The target is an ETS domain-containing protein.

Target sequence: GSGPIQLWQFLLELLMDATCQNFICWTGDGWEFKLTDPDEVAKKWGARKNKPKMNYEKLSRGLRYYYDKNIIHKTSGKRYVYRFVCDMEGLLGGCTPGRLFQIYGLTPQSDKEGGEM

Starting nanobody, numbered sequentially along the chain: QVQLVESGGGLVQAGGSLRLSCAASGRTSSVLAMGWFRQAQGKEREFVATIILFNGRTYYTNSVKGRFTISRDDATNTVYLQMNSLKPEDTAIYYCAAAKNLGGGANYNVASYDYWGQGTQVTVSS

Predicted structure:
Amino acid sequence: GSGPIQLWQFLLELLMDATCQNFICWTGDGWEFKLTDPDEVAKKWGARKNKPKMNYEKLSRGLRYYYDKNIIHKTSGKRYVYRFVCDMEGLLGGCTPGRLFQIYGLTPQSDKEGGEM
Amino acid sequence: QVQLVESGGGLVQAGGSLRLSCAASGRTSSVLAMGWFRQAQGKEREFVATIILFNGRTYYTNSVKGRFTISRDDATNTVYLQMNSLKPEDTAIYYCAAAKNLGGGANYNVASYDYWGQGTQVTVSS
Repeated sequence: GSGPIQLWQFLLELLMDATCQNFICWTGDGWEFKLTDPDEVAKKWGARKNKPKMNYEKLSRGLRYYYDKNIIHKTSGKRYVYRFVCDMEGLLGGCTPGRLFQIYGLTPQSDKEGGEM
Repeated sequence: QVQLVESGGGLVQAGGSLRLSCAASGRTSSVLAMGWFRQAQGKEREFVATIILFNGRTYYTNSVKGRFTISRDDATNTVYLQMNSLKPEDTAIYYCAAAKNLGGGANYNVASYDYWGQGTQVTVSS
């Protein structure tokens, strides 16, 4: 059986779930993702770990742990935007982001703030 | 769109073992999770075990941890439940289930599963 779920694994499970796109989604730029509703993500993480006082402040500290481990990096200059920087293709059996989105019916949501037009 | 066929149920003495199989067919490529639920006479259907297909992570209800193992054969789209050290309390109809989505990680919730098999009876005698 699997060991205790880690935050990065939980976020990936949510990202693969088309019903979760209202609060966490891929942006379409490689393995970049956005917590579009960070409080909802933190609530679901708290429920998974049986930690009802979980909030985004605590969750974001968990994400900062990953920076030195090269699992997840923060996208500079964009609020709530992160990127998997580990070997996602190896983890997902050679699947590219576009192929993954097609298989699971995921609709990336670009986070280009200055990308009006 | 997804059809699930269970097999492997039967009668076994307490302390014995059974292996259940669930063969999936149809539009299986987008299935996120497959799992096993069970329903004892007079009770509601309850979660037993699930496997997340893209990463292989497994989850179990507490009463079966260490005794039951869920596994998957990717080549045949078949999920197994190895049940060891069976107890009379494990007596139930066992259902295979599959989900396209789990509502934010609700892998233990019956309502999150979209497709169901017909069930296979497991009876554990004392």

All structures and effects on binding are a model's predictions, not measurements.

Q: Where is the p.Phe54Trp plus p.Gly103Leu candidate predicted to stand against the starting nanobody, our first template?

A: Far behind. In the template, CDR2's Phe54 rests against target Leu12, Glu13, Met16 and Leu92, a largely hydrophobic patch, while the backbone of CDR3's Gly103 hydrogen-bonds to target Asp17. The candidate cannot be placed reliably. Added bulk may crowd either site.

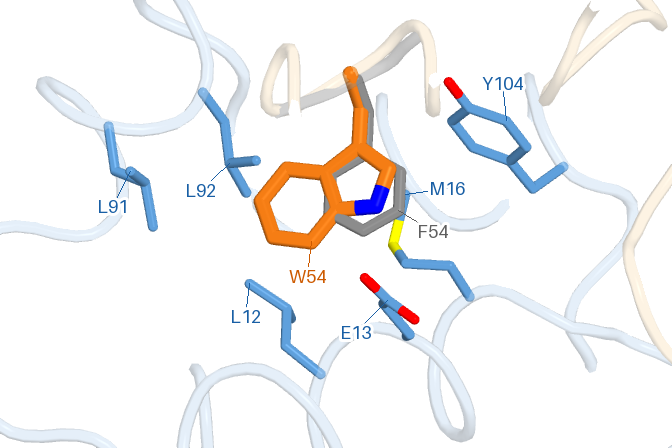
p.Phe54Trp overlaid on the template's pose, old side chain gray and new orange, with target residues including Leu12, Met16 and Leu92 in blue. Throughout, dashed lines are the polar contacts of just the one model drawn; a bond that most other predictions lack is treated as absent in the text.

Q: With p.Phe54Tyr and p.Tyr59Ser, would you expect a stronger or weaker binder?

A: Much weaker, by prediction, with no convincing bound arrangement. Tyrosine brings a hydroxyl to the hydrophobic patch, and serine is probably too short to keep binder Tyr59's hydrogen bonds to target Glu13 and Arg48. Either could be responsible.

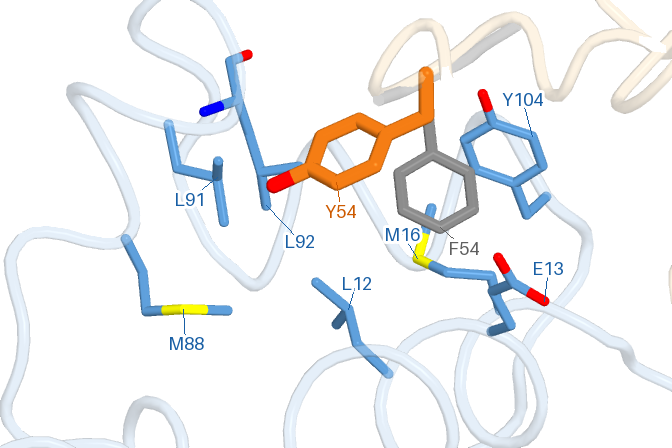
p.Phe54Tyr overlaid on the template's pose, near target Leu12, Met16, Met88 and Leu92.

Q: How would you characterise the modelled effect of p.Gly104Ser on binding?

A: Strongly unfavourable. The template's Gly104 hydrogen-bonds through its backbone to target Asp17; with serine, the binder's placement becomes uncertain. The loop may need glycine's small size or its unusual backbone angles.

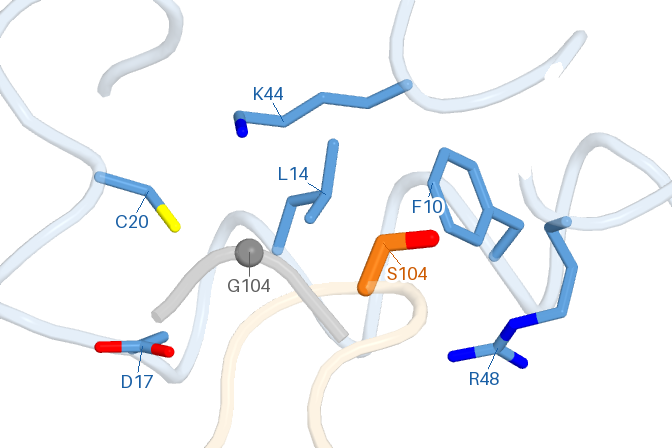
p.Gly104Ser overlaid on the template's pose, near target Asp17, Lys44 and Arg48.

Q: True or false: with p.Gly103Lys, predicted binding falls short of the template's?

A: True, by a wide margin. No dependable pose remains. Binder Gly103 meets target Asp17 through its backbone, so a close fit may matter more than offering that acid a positive charge.

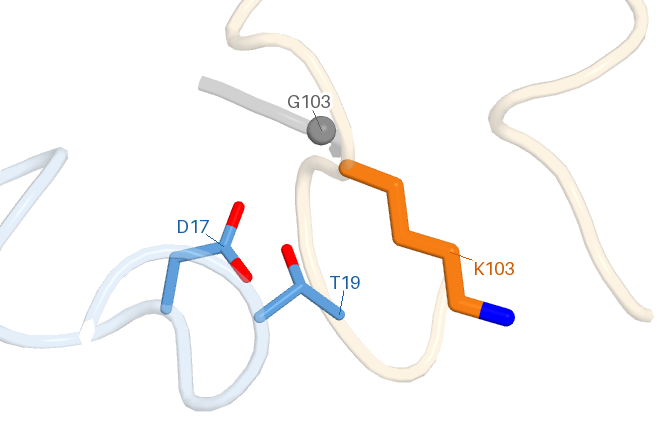
p.Gly103Lys overlaid on the template's pose, beside target Asp17 and Thr19.

Q: What does p.Ser29Glu do to predicted affinity?

A: Raises it, and this candidate becomes the template. In CDR1, Ser29 only grazes target Ile103, and the longer glutamate brushes target Tyr104 as well. Such faint contacts do not clearly explain the gain.

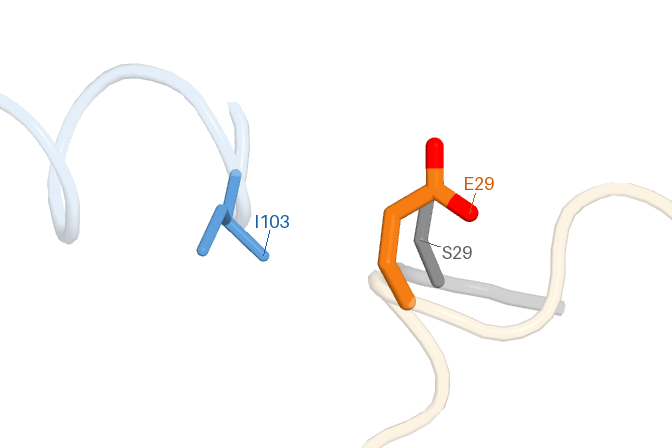
p.Ser29Glu beside target Ile103.

Q: Where do p.Asn101Met and p.Gly103Ala leave computed binding relative to the template?

A: Far behind. The template's Asn101 lies against target Thr19 and its Gly103 backbone bonds to target Asp17, but the candidate has no trustworthy pose. As with lysine, losing this glycine is a plausible cause, though methionine may contribute.

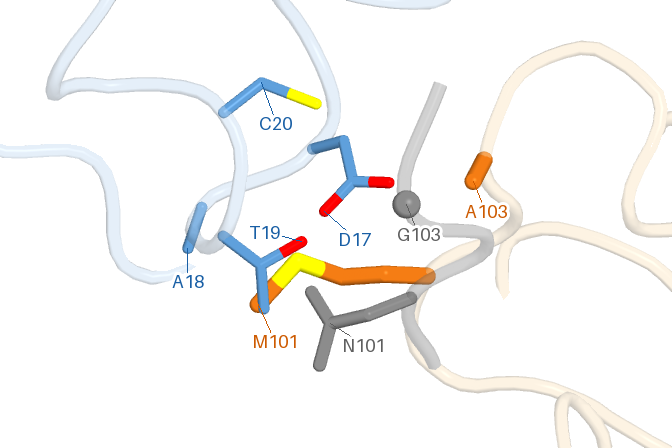
p.Asn101Met and p.Gly103Ala overlaid on the template's pose, near target Asp17 and Thr19.

Q: Would p.Leu32Asn with p.Gly104Ala give a stronger or weaker binder?

A: A far weaker one is predicted, and its position is unresolved. Binder Leu32 sits against target Asp17, while binder Gly104 skims target Phe10, Leu14, Asp17, Cys20, Lys44 and Arg48. Even a methyl group may crowd that space, although the polar replacement for leucine could also hurt.

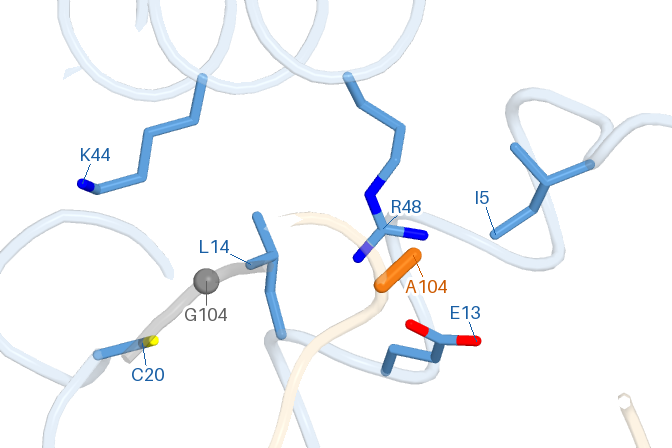
p.Gly104Ala overlaid on the template's pose, near target Leu14, Cys20, Lys44 and Arg48.

Q: How would you describe the computed effect of p.Phe54Ser on binding?

A: Very unfavourable. Serine removes the ring that covers target Leu12, Glu13, Met16 and Leu92, and no reliable complex emerges. This lone substitution suggests that burying the hydrophobic patch anchors the binder.

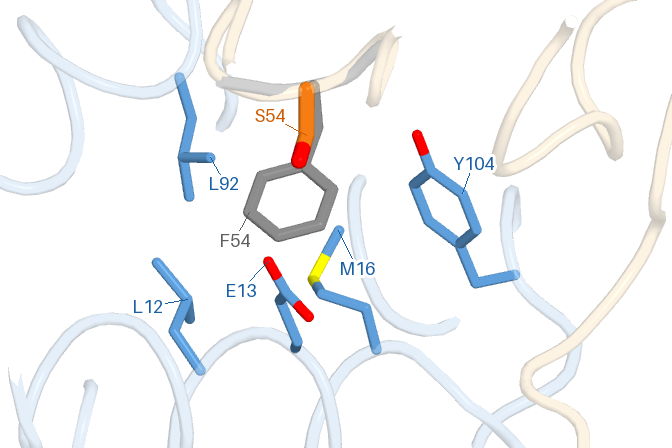
p.Phe54Ser overlaid on the template's pose, facing target Leu12, Met16 and Leu92.

Q: True or false: with p.Gly105Asn, predicted binding falls short of the template's?

A: False; it is predicted to bind better and becomes the template. Binder Gly105 hardly reaches target Arg48, whereas asparagine hydrogen-bonds to target Lys44. The binder's Gly103 backbone gains a bond to that lysine too. A neutral amide, able to accept hydrogen bonds, seems to suit this basic surface.

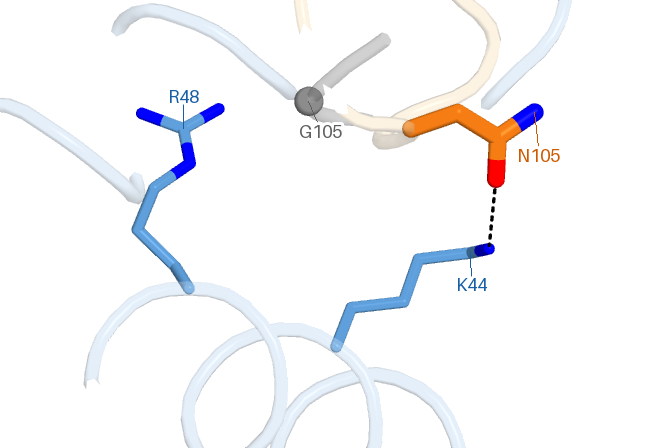
p.Gly105Asn beside target Lys44 and Arg48.

Q: What do p.Arg57Tyr and p.Tyr59Leu do to expected affinity?

A: Lower it sharply. Binder Arg57 lies along target Ser2, Ile5 and Gln9, hydrogen-bonding to Gln9 and the target's Gly3 backbone; tyrosine keeps only the Ile5 contact. Leucine cannot reproduce binder Tyr59's bond to target Glu13, and binder Thr58 loses its bond to the target's Ser2 backbone. These polar losses probably add up.

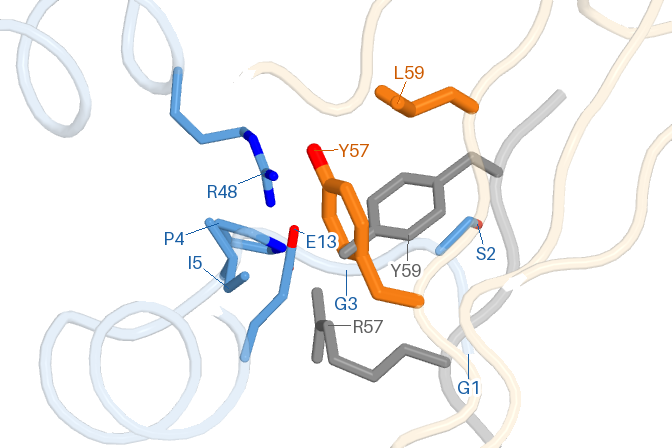
p.Arg57Tyr and p.Tyr59Leu with target Ser2, Ile5, Glu13 and Arg48.

Q: Where does p.Arg57Lys stand against the template in modelled binding?

A: Far behind. Lysine retains the target Gly3 bond and Ile5 contact but loses Gln9 and Ser2. Binder Thr58 shifts its bonds from target Ser2 to Gly1, which binder Gly56 also engages. Charge alone appears insufficient: arginine's broad guanidinium group can bridge partners that lysine's amine may not.

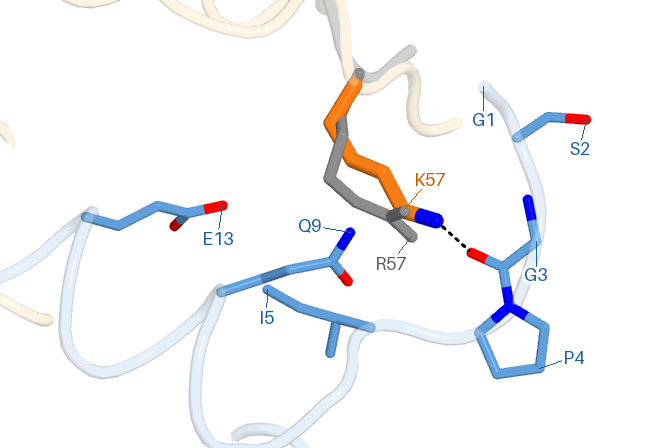
p.Arg57Lys with target Gly1, Ser2, Gly3, Ile5 and Gln9.

Q: With p.Asn107Gly and p.Ser112Asp, would you expect a stronger or weaker binder?

A: Stronger, as computed, and both join the template. Neither position holds a lasting target contact before or after, but the backbones of binder Gly104 and Asn105 gain hydrogen bonds to target Arg48. Either substitution, or both, may help CDR3 settle into a better shape.

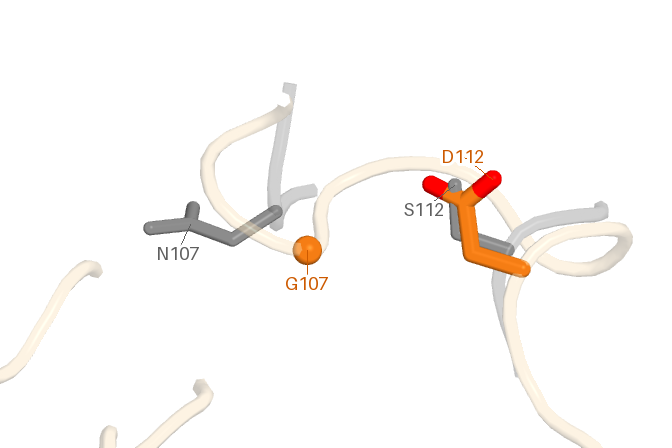
p.Asn107Gly and p.Ser112Asp, with no target residue near enough to draw.

Q: How would you characterise the predicted effect of p.Ile52Tyr with p.Leu102Tyr on binding?

A: Severely unfavourable. Binder Ile52 lightly touches target Glu13, and the binder's Leu102 backbone bonds to target Asp17. The candidate cannot be positioned with confidence, so crowding by either ring is only a possibility.

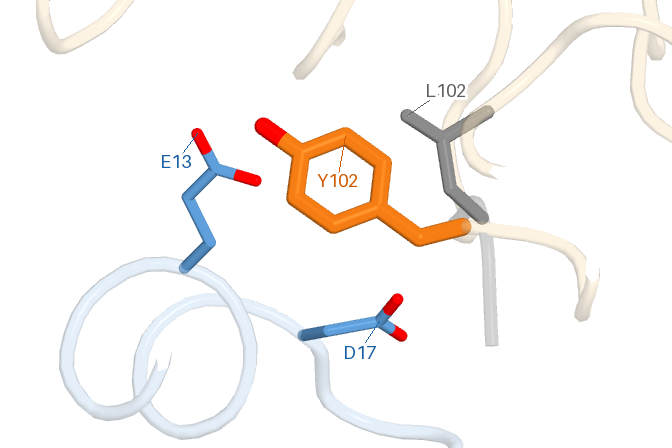
p.Leu102Tyr overlaid on the template's pose, near target Glu13 and Asp17.

Q: True or false: with p.Asn101Lys, predicted binding falls short of the template's?

A: False; it is predicted to bind about as well, and the template stays. Binder Asn101 hydrogen-bonds to target Asp17 and rests against it and Thr19. Lysine keeps only the Thr19 contact, suggesting that this particular bond is dispensable.

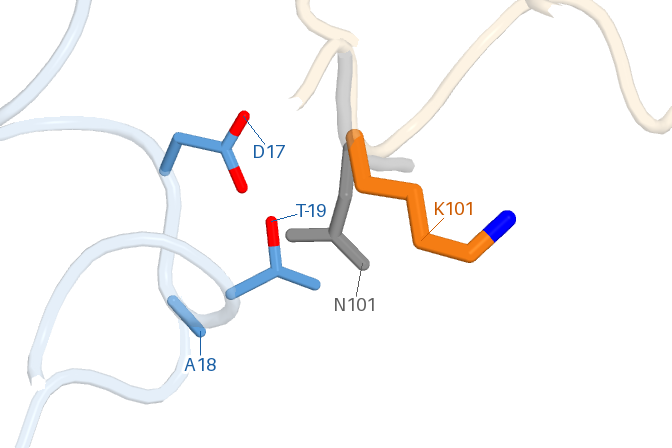
p.Asn101Lys beside target Asp17, Ala18 and Thr19.

Q: What do p.Asn101His and p.Tyr108Arg do to computed affinity?

A: Raise it, and both enter the template. Like lysine, histidine keeps target Thr19 and gives up Asp17. Binder position 108 has no persistent target contact with either side chain. The contacts do not explain the gain, and neither substitution can be credited alone.

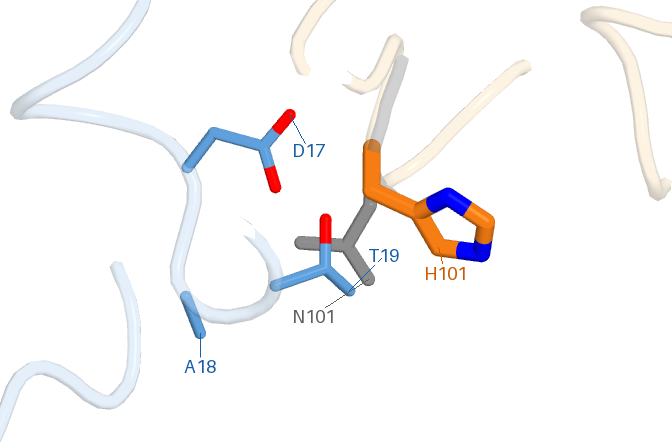
p.Asn101His beside target Asp17, Ala18 and Thr19.

Q: Where do p.Leu32Val and p.Thr58Phe put predicted binding relative to the template?

A: Far behind. Binder Leu32 spans target Met16, Asp17 and Tyr104; the shorter valine reaches only Tyr104. Phenylalanine lies against target Gly1 and Ser2 but loses part of threonine's hydrogen bonding to Ser2. Binder Ser30 and Tyr60 also lose touch with target Tyr104 and Gly1, respectively. Either substitution could be the cause.

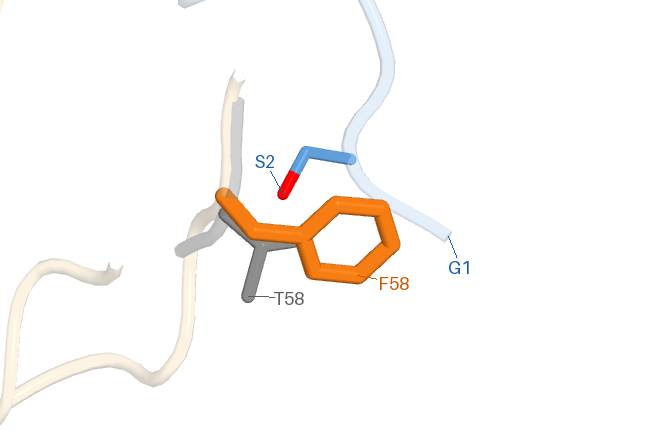
p.Thr58Phe beside target Gly1 and Ser2.

Q: Would p.Thr58Ser make a stronger or weaker binder?

A: Neither; predicted binding is comparable, and the template is kept. The hydrogen bonds from this residue's backbone to target Ser2 survive, while its side-chain bond disappears. The backbone bonds therefore seem to matter more.

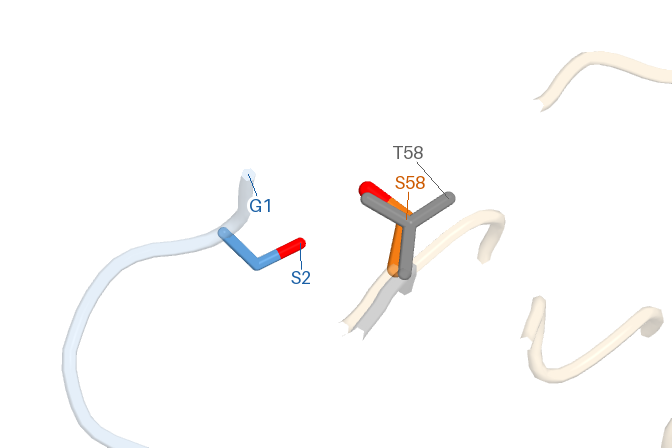
p.Thr58Ser beside target Gly1 and Ser2.

Q: How would you describe the modelled effect of p.Val31His with p.Thr58Ser on binding?

A: Roughly neutral, so neither is adopted. Binder position 31 only brushes target Tyr104 with either residue, and serine again preserves the backbone bonds to target Ser2. Binder Ser30 trades target Tyr104 for Ile103, with no evident net benefit.

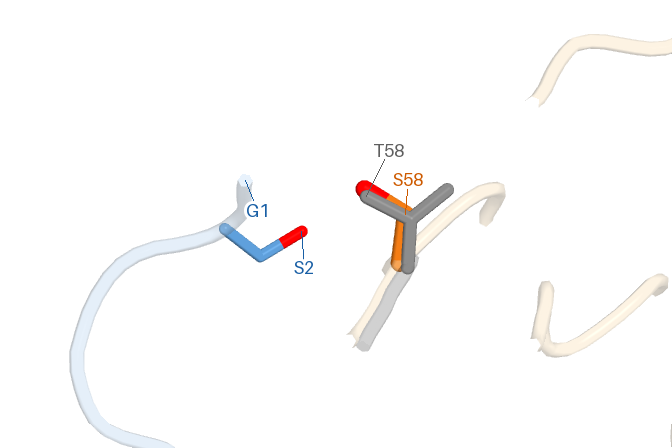
p.Thr58Ser in this paired candidate, beside target Gly1 and Ser2.

The best design overall carries p.Ser29Glu, p.Asn101His, p.Gly105Asn, p.Asn107Gly, p.Tyr108Arg and p.Ser112Asp. It is predicted to bind far better than the starting nanobody, with a confidently modelled interface.

Final sequence: QVQLVESGGGLVQAGGSLRLSCAASGRTESVLAMGWFRQAQGKEREFVATIILFNGRTYYTNSVKGRFTISRDDATNTVYLQMNSLKPEDTAIYYCAAAKHLGGNAGRNVADYDYWGQGTQVTVSS

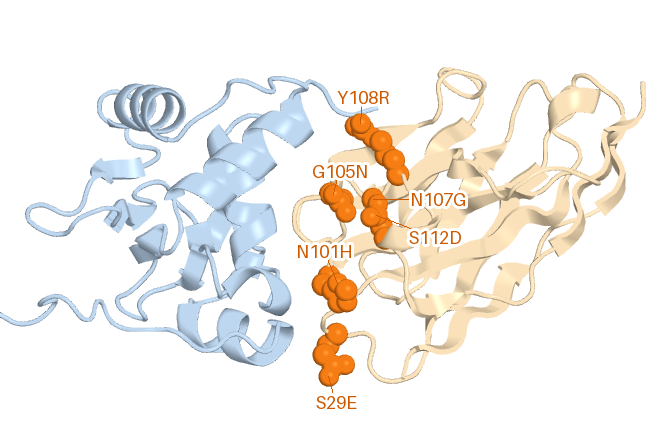
The final complex, target pale blue and binder pale orange, with side chains that differ from the start as orange spheres.

The predictions favour a binder with Phe54 on the target's Leu12, Met16 and Leu92 patch, and Arg57 bridging target Gly3 and Gln9. Threonine or serine at binder position 58 supports backbone bonds to target Ser2, and binder Leu32 has the reach to cover target Met16, Asp17 and Tyr104.

In CDR3, they favour backbone hydrogen bonds from positions 102 to 105 to target Asp17, Lys44 and Arg48, with glycine at binder positions 103 and 104 and asparagine at 105. Position 101 accepts several polar side chains against target Thr19. The binder pairs Gly107 with Asp112, and His101 with Arg108, are favoured as pairs.

The predictions argue against adding side chains at binder positions 103 or 104, shrinking Phe54 to serine, or treating lysine as equivalent to Arg57. Larger rings at 54 and replacements for Leu32, Ile52, Tyr59 or Leu102 also warrant caution, though each appears only alongside another substitution.